User: The target is a HEAT repeat domain-containing protein from Paenibacillaceae.

Target sequence: MKDLYKIINDQSKSIFTKVDEQVDEFWKWSKNEKQSYEWEVSYPNWSLLTTLVITLLETTSYDQWDQRTINNLLYIIARDNECETIIEKLSERTNNYLFLAEEALKYSDNDARWQFAHYLIKVEDRKPEVRALLYKFSEDYVEYVRKRAVEAIKTFEGYS

Starting minibinder: MADDDDNRRFRRFLMTRINRVLLRRARSDDDDDDELDRRLERLQKLYEAARERSRGYRRLRRRR

Model: All structures and binding effects here are computed, and none are measured.

User: Say whether R59E raises predicted binding.

Model: It doesn't; predicted binding is about flat. Arg59, in the binder's tail, only grazes target Tyr37, which may be why reversing its charge matters little. The variant's pose is uncertain, and the starting design remains the current lead.

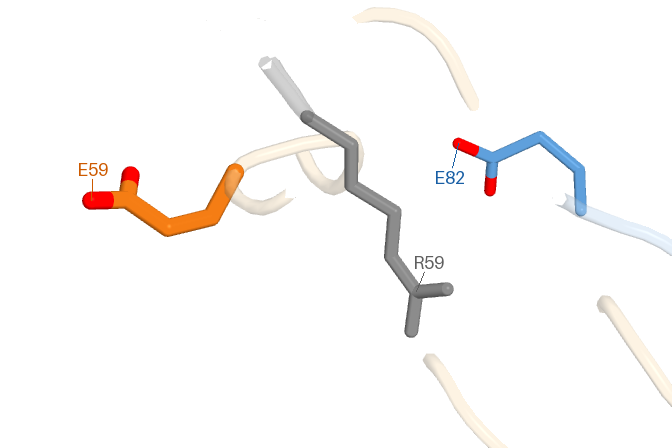
R59E laid onto the earlier pose near target Glu82, with the old side chain gray, the new one orange and target residues blue. The close-ups each come from a single predicted structure, whose polar contacts are dashed; some don't hold up in repeat predictions, and the text doesn't count them.

User: Give a verdict on R51K/R59F: tighter, looser or the same?

Model: About the same, as modelled. In the binder's second helix, Lys51 packs on target Val41 as arginine did, while its hydrogen bond shifts from the backbone of target Glu40 to that of Val41. Phe59 finds no steady partner. Neither is kept.

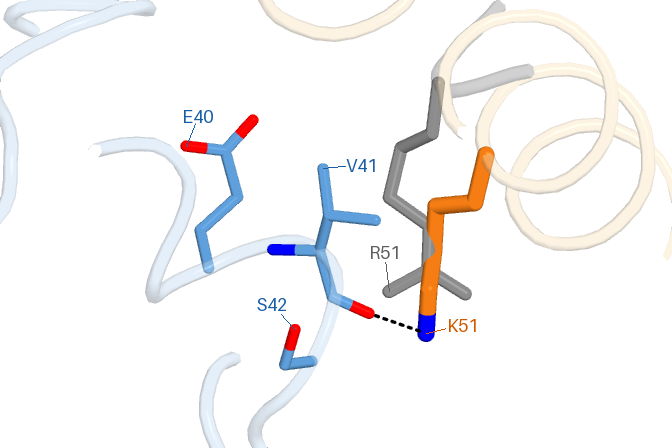
R51K beside target Glu40, Val41 and Ser42.

User: Is R17Q likely to make the binder stickier?

Model: Yes, likely stickier, and it becomes the current lead. Neither residue at this first-helix position holds a target contact, so the contacts don't directly explain the gain. Nearby, binder Arg12 trades packing on target Thr85 for Cys83, and binder Met15 gains target Trp46.

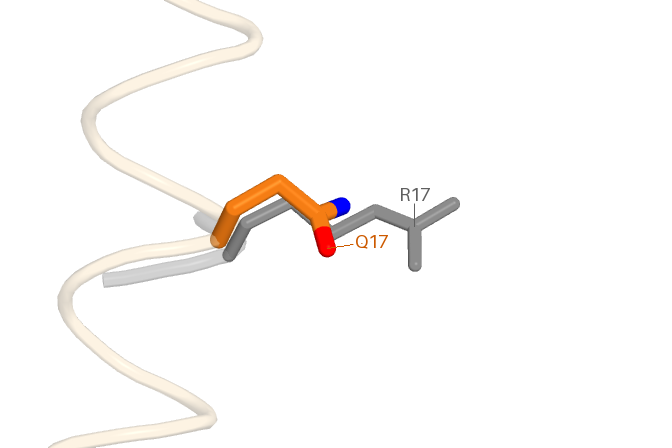
R17Q, with no target residue close enough to draw.

User: Does A26V/Y47W show enhanced predicted affinity over the current lead?

Model: No, predicted affinity is diminished, and both are dropped. First-helix Ala26 sits against target Tyr5 and Ile8, and second-helix Tyr47 hydrogen-bonds to target Glu40. Both replacements are bulkier and might crowd the interface, but with no reliable pose that is a guess.

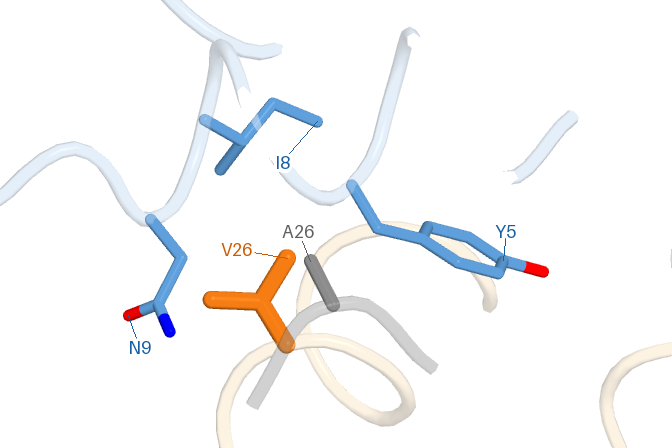
A26V beside target Tyr5, Ile8 and Asn9.

User: Say whether L23T/R51Q raises binding.

Model: It doesn't; it lowers predicted binding. First-helix Leu23 packs on target Thr51, which the shorter threonine hardly reaches. Binder Gln51 stays against target Val41 but loses the hydrogen bond to its backbone. Either loss could be responsible, and the pair is discarded.

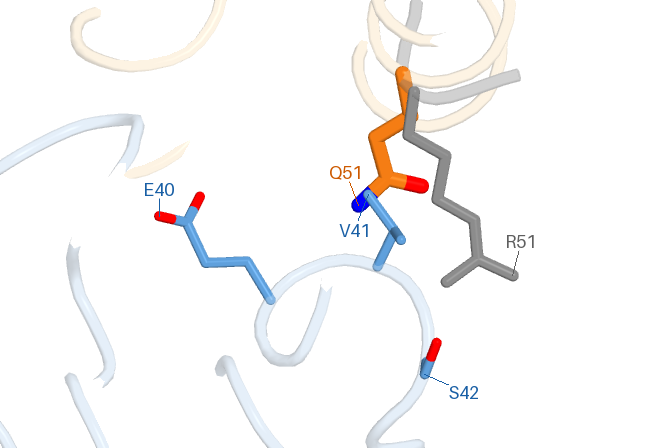
R51Q beside target Glu40, Val41 and Ser42.

User: What is the verdict on R25E/R51Q?

Model: Looser, by prediction, so neither is kept. First-helix Arg25 lies against target Tyr5, and a shorter, acidic glutamate may replace it poorly. The pose is too uncertain to tell. Gln51 appears in both this variant and the previous one, making it suspect, though it is not isolated.

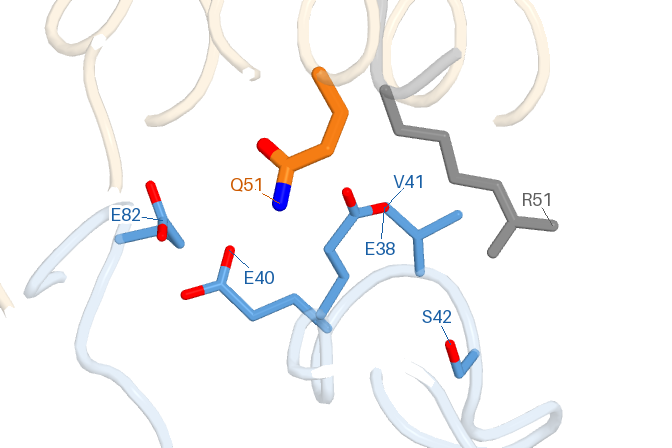
R51Q amid target Glu38, Glu40, Val41, Ser42 and Glu82.

User: Is R51H likely to make the binder stickier?

Model: Yes, likely stickier. Histidine gives up arginine's hydrogen bond to the target Val41 backbone, but packs on both Val41 and Glu38 and hydrogen-bonds to Glu82. Binder Tyr47 also gains packing on target Glu40 and Cys83. A compact polar ring seems to suit this acidic patch, and His51 joins the current lead.

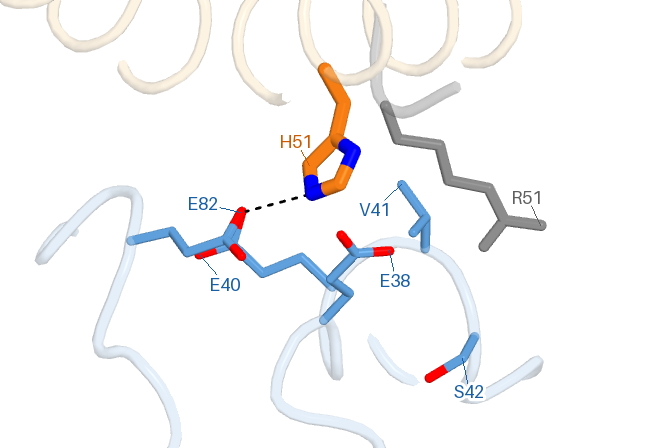
R51H amid target Glu38, Glu40, Val41, Ser42 and Glu82.

User: Does R12L enhance affinity?

Model: No, predicted affinity is greatly diminished, with no dependable pose. First-helix Arg12 forms a salt bridge with target Glu88, hydrogen-bonds to Tyr119 and the Cys83 backbone, and packs on Thr85. Leucine can make none of those polar links, which probably explains the drop. Arg12 stays.

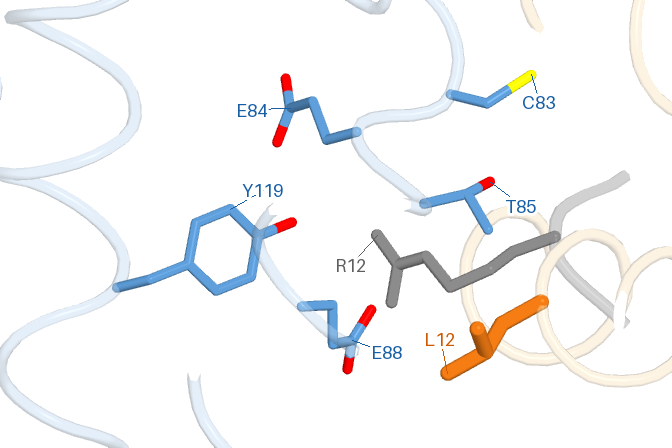
R12L beside target Cys83, Glu84, Thr85, Glu88 and Tyr119.

User: Say whether R11M/R64Q raises binding.

Model: It doesn't; computed binding is about level. First-helix Met11 exchanges salt bridges to target Glu40 and Glu82 for packing on Cys83. At the tail's tip, Gln64 loses arginine's contacts with target Tyr37 and Asp111. A new bridge from binder Arg59 to target Glu38 may help compensate. The current lead stands.

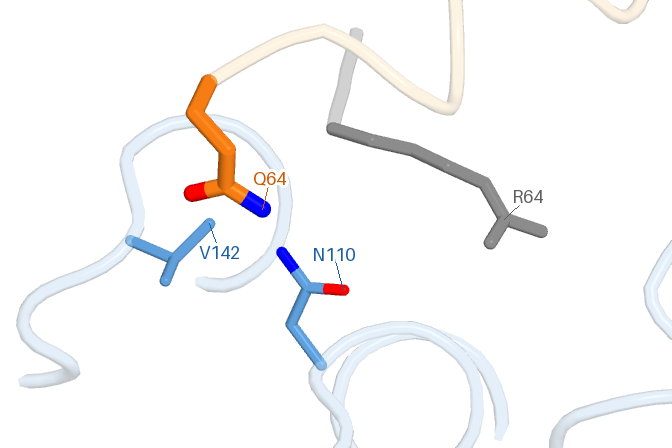
R64Q near target Asn110 and Val142, with the old binder laid onto the new pose.

User: Give a verdict on M15Q/H51Y.

Model: Much the same in the prediction, and the pair is not adopted. First-helix Met15 packs on target Trp46, whereas glutamine only brushes that area. Binder Tyr51 preserves the ring packing on target Glu38 and Val41, and hydrogen-bonds to Glu38 instead of Glu82.

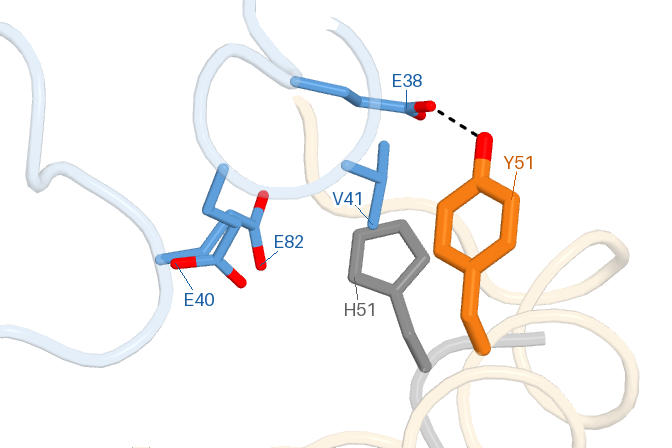
H51Y beside target Glu38, Glu40, Val41 and Glu82.

User: Is L40M likely to make it stickier?

Model: No, likely less sticky. Second-helix Leu40 packs on target Met1, and methionine makes no lasting contact. Branched leucine may hold that spot better than a more flexible chain, and it is retained.

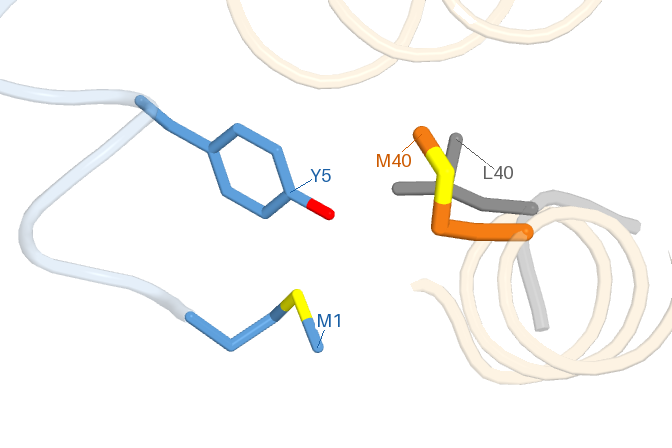
L40M near target Met1 and Tyr5.

User: Does T16N show enhanced affinity?

Model: No, computed affinity is comparable. Both small polar residues merely skim target Thr85 from the binder's first helix, so little changes. Thr16 remains.

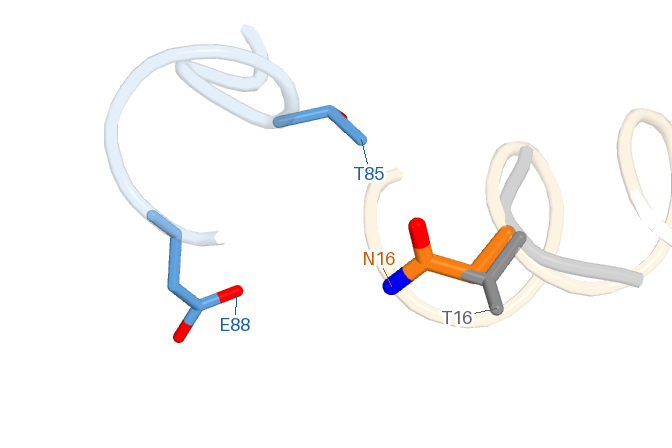
T16N near target Thr85 and Glu88.

User: Say whether M15Q/Y47F raises binding.

Model: It does, in the prediction, and both enter the current lead. Binder Gln15 packs on target Thr85 in place of Trp46. Phe47 loses tyrosine's hydrogen bond to target Glu40 but keeps the packing on Glu40, Val41 and Cys83, suggesting the ring matters more than the hydroxyl. Binder His51 moves its hydrogen bond from target Glu82 to Glu40. Neither mutation is tested alone, so the credit can't be divided.

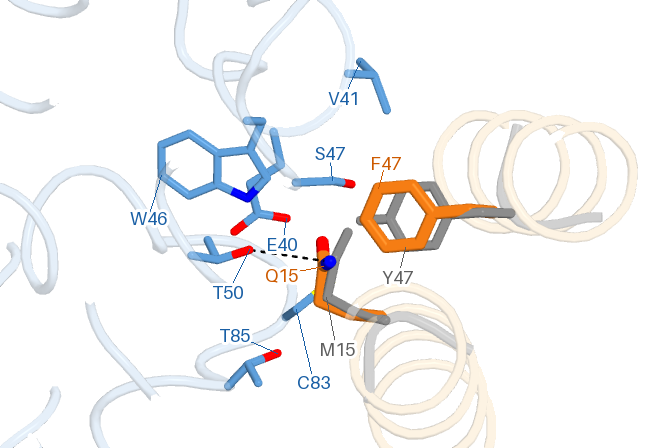
Y47F and M15Q amid target Glu40, Val41, Trp46, Ser47, Thr50, Cys83 and Thr85.

User: Is R8Y/R55N tighter, looser or the same?

Model: About the same, as computed. First-helix Arg8 and second-helix Arg55 lose salt bridges to target Glu84 and Glu38, respectively, and Asn55 makes only glancing contact. Binder Tyr8 packs on target Glu82, and binder Gln15 gains hydrogen bonds to target Asp80 and Thr85, perhaps balancing the losses. Both arginines stay.

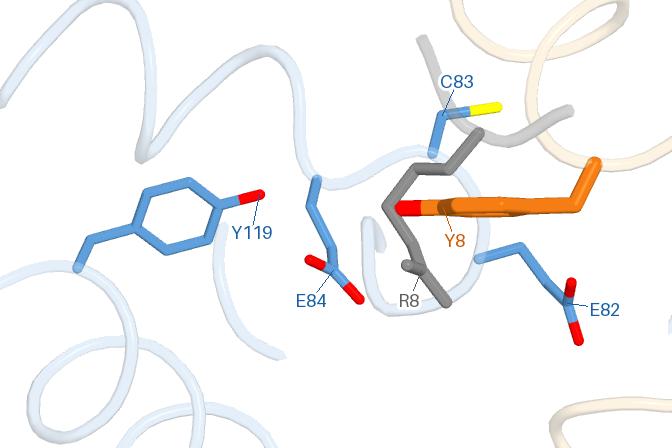
R8Y beside target Glu82, Cys83, Glu84 and Tyr119.

User: Is D32P likely to add stickiness?

Model: No, binding is likely unchanged. Position 32 lies in the loop between the binder's helices and has no steady target contact with either residue. The rigid proline seems tolerated but is not kept.

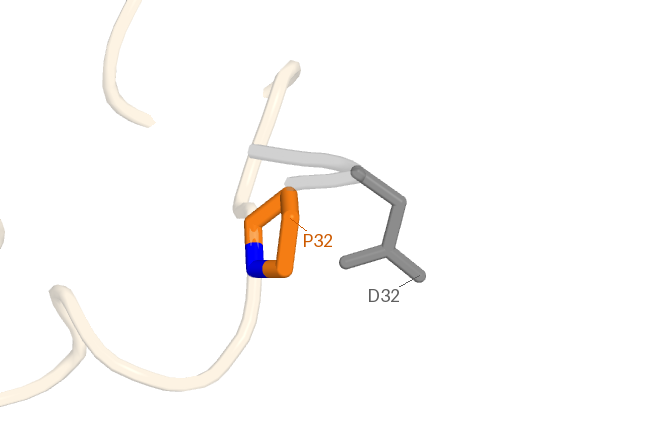
D32P, with no target residue close enough to draw.

User: Does L22I/E48D enhance affinity over the current lead?

Model: Yes, predicted affinity is enhanced, and this step carries both forward. First-helix Leu22 packs on target Tyr5, Ile8 and Ser47; isoleucine, branching nearer the backbone, packs on Leu4, Ser47 and Thr51. Binder Gln15 gains a hydrogen bond to target Ser47, though binder Asp37 loses one to target Tyr5. Second-helix Asp48, like the glutamate, scarcely meets target Val41. Repacking is a plausible cause, but neither mutation is isolated.

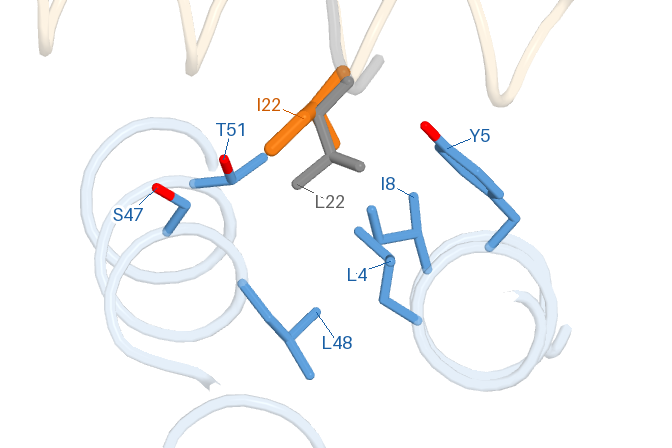
L22I amid target Leu4, Tyr5, Ile8, Ser47, Leu48 and Thr51.

User: Say whether R62F raises binding.

Model: It doesn't; modelled binding is about flat. Arg62 in the binder's tail only grazes target Tyr37, and phenylalanine finds nothing steady to pack against. The current lead is unchanged.

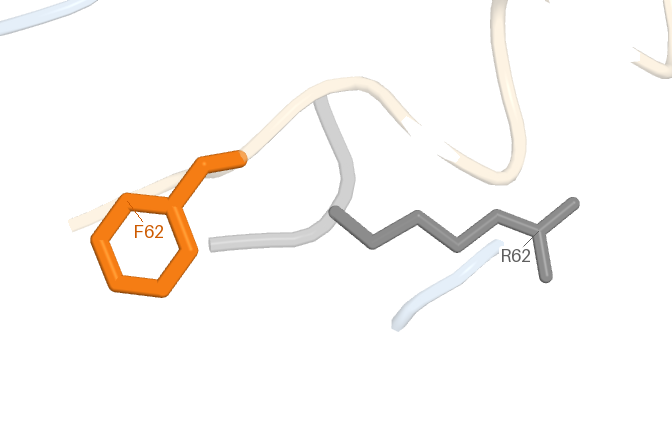
R62F, with the old binder laid onto the new pose and no target residue close enough to draw.

User: Give a verdict on N19Y/R61T.

Model: Looser, as predicted, and both are dropped. First-helix Asn19 hydrogen-bonds to target Thr50, Thr51 and the Ser47 backbone. Tyrosine packs on target Thr51 and Ile54 and bonds to Glu58, but forfeits that network. In the tail, Thr61 removes a like-charge pairing with target Arg148, which should if anything help. That points to the loss of Asn19, without proving it.

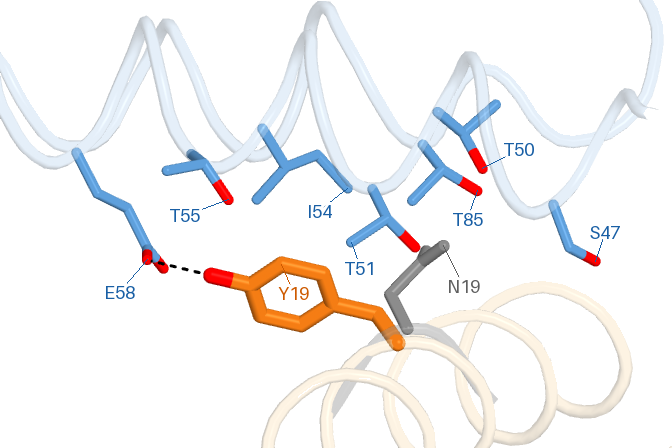
N19Y amid target Ser47, Thr50, Thr51, Ile54, Thr55, Glu58 and Thr85.

User: Which design comes out best?

Model: The one carrying M15Q/R17Q/L22I/Y47F/E48D/R51H. It is predicted to bind far better than the start, with a confidently modelled interface.

Final sequence: MADDDDNRRFRRFLQTQINRVILRRARSDDDDDDELDRRLERLQKLFDAAHERSRGYRRLRRRR

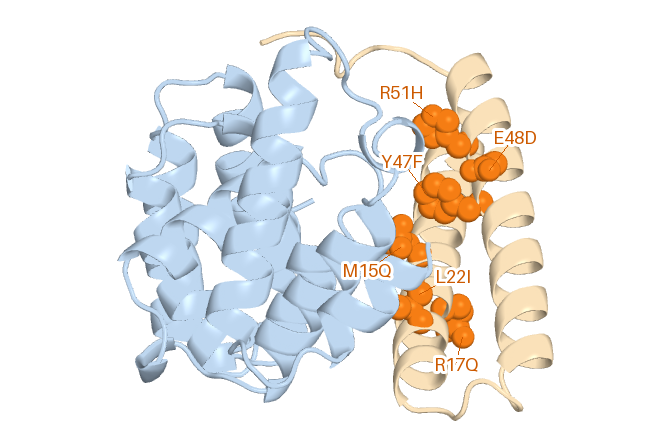
The whole final complex, with the target pale blue, the binder pale orange and side chains that differ from the start as orange spheres.

User: What does this target want from a binder?

Model: The predictions favor a first helix with precise polar contacts. The clearest case is binder Arg12, whose long, charged side chain links target Cys83, Glu88 and Tyr119. Binder Asn19 offers a small amide to target Ser47, Thr50 and Thr51, with Gln15 bonding to Ser47 alongside it. Further along, binder Ile22, Leu23, Arg25 and Ala26 pack across target Leu4, Tyr5, Ile8 and Thr51.

On the second helix, they favor leucine at 40 and rings at 47 and 51: phenylalanine against target Glu40, Val41 and Cys83, and histidine against Glu38 and Val41. Binder arginines 8, 11, 55 and 59 meet acidic target loops but appear more replaceable, and the mutations tried in the tail and connecting loop bring no clear benefit.

The predictions argue most strongly against leucine at binder position 12, and also against methionine at 40. More tentatively, since these come only from paired mutations, they disfavor extra bulk at 19, 26 or 47, threonine at 23, glutamate at 25 and glutamine at 51.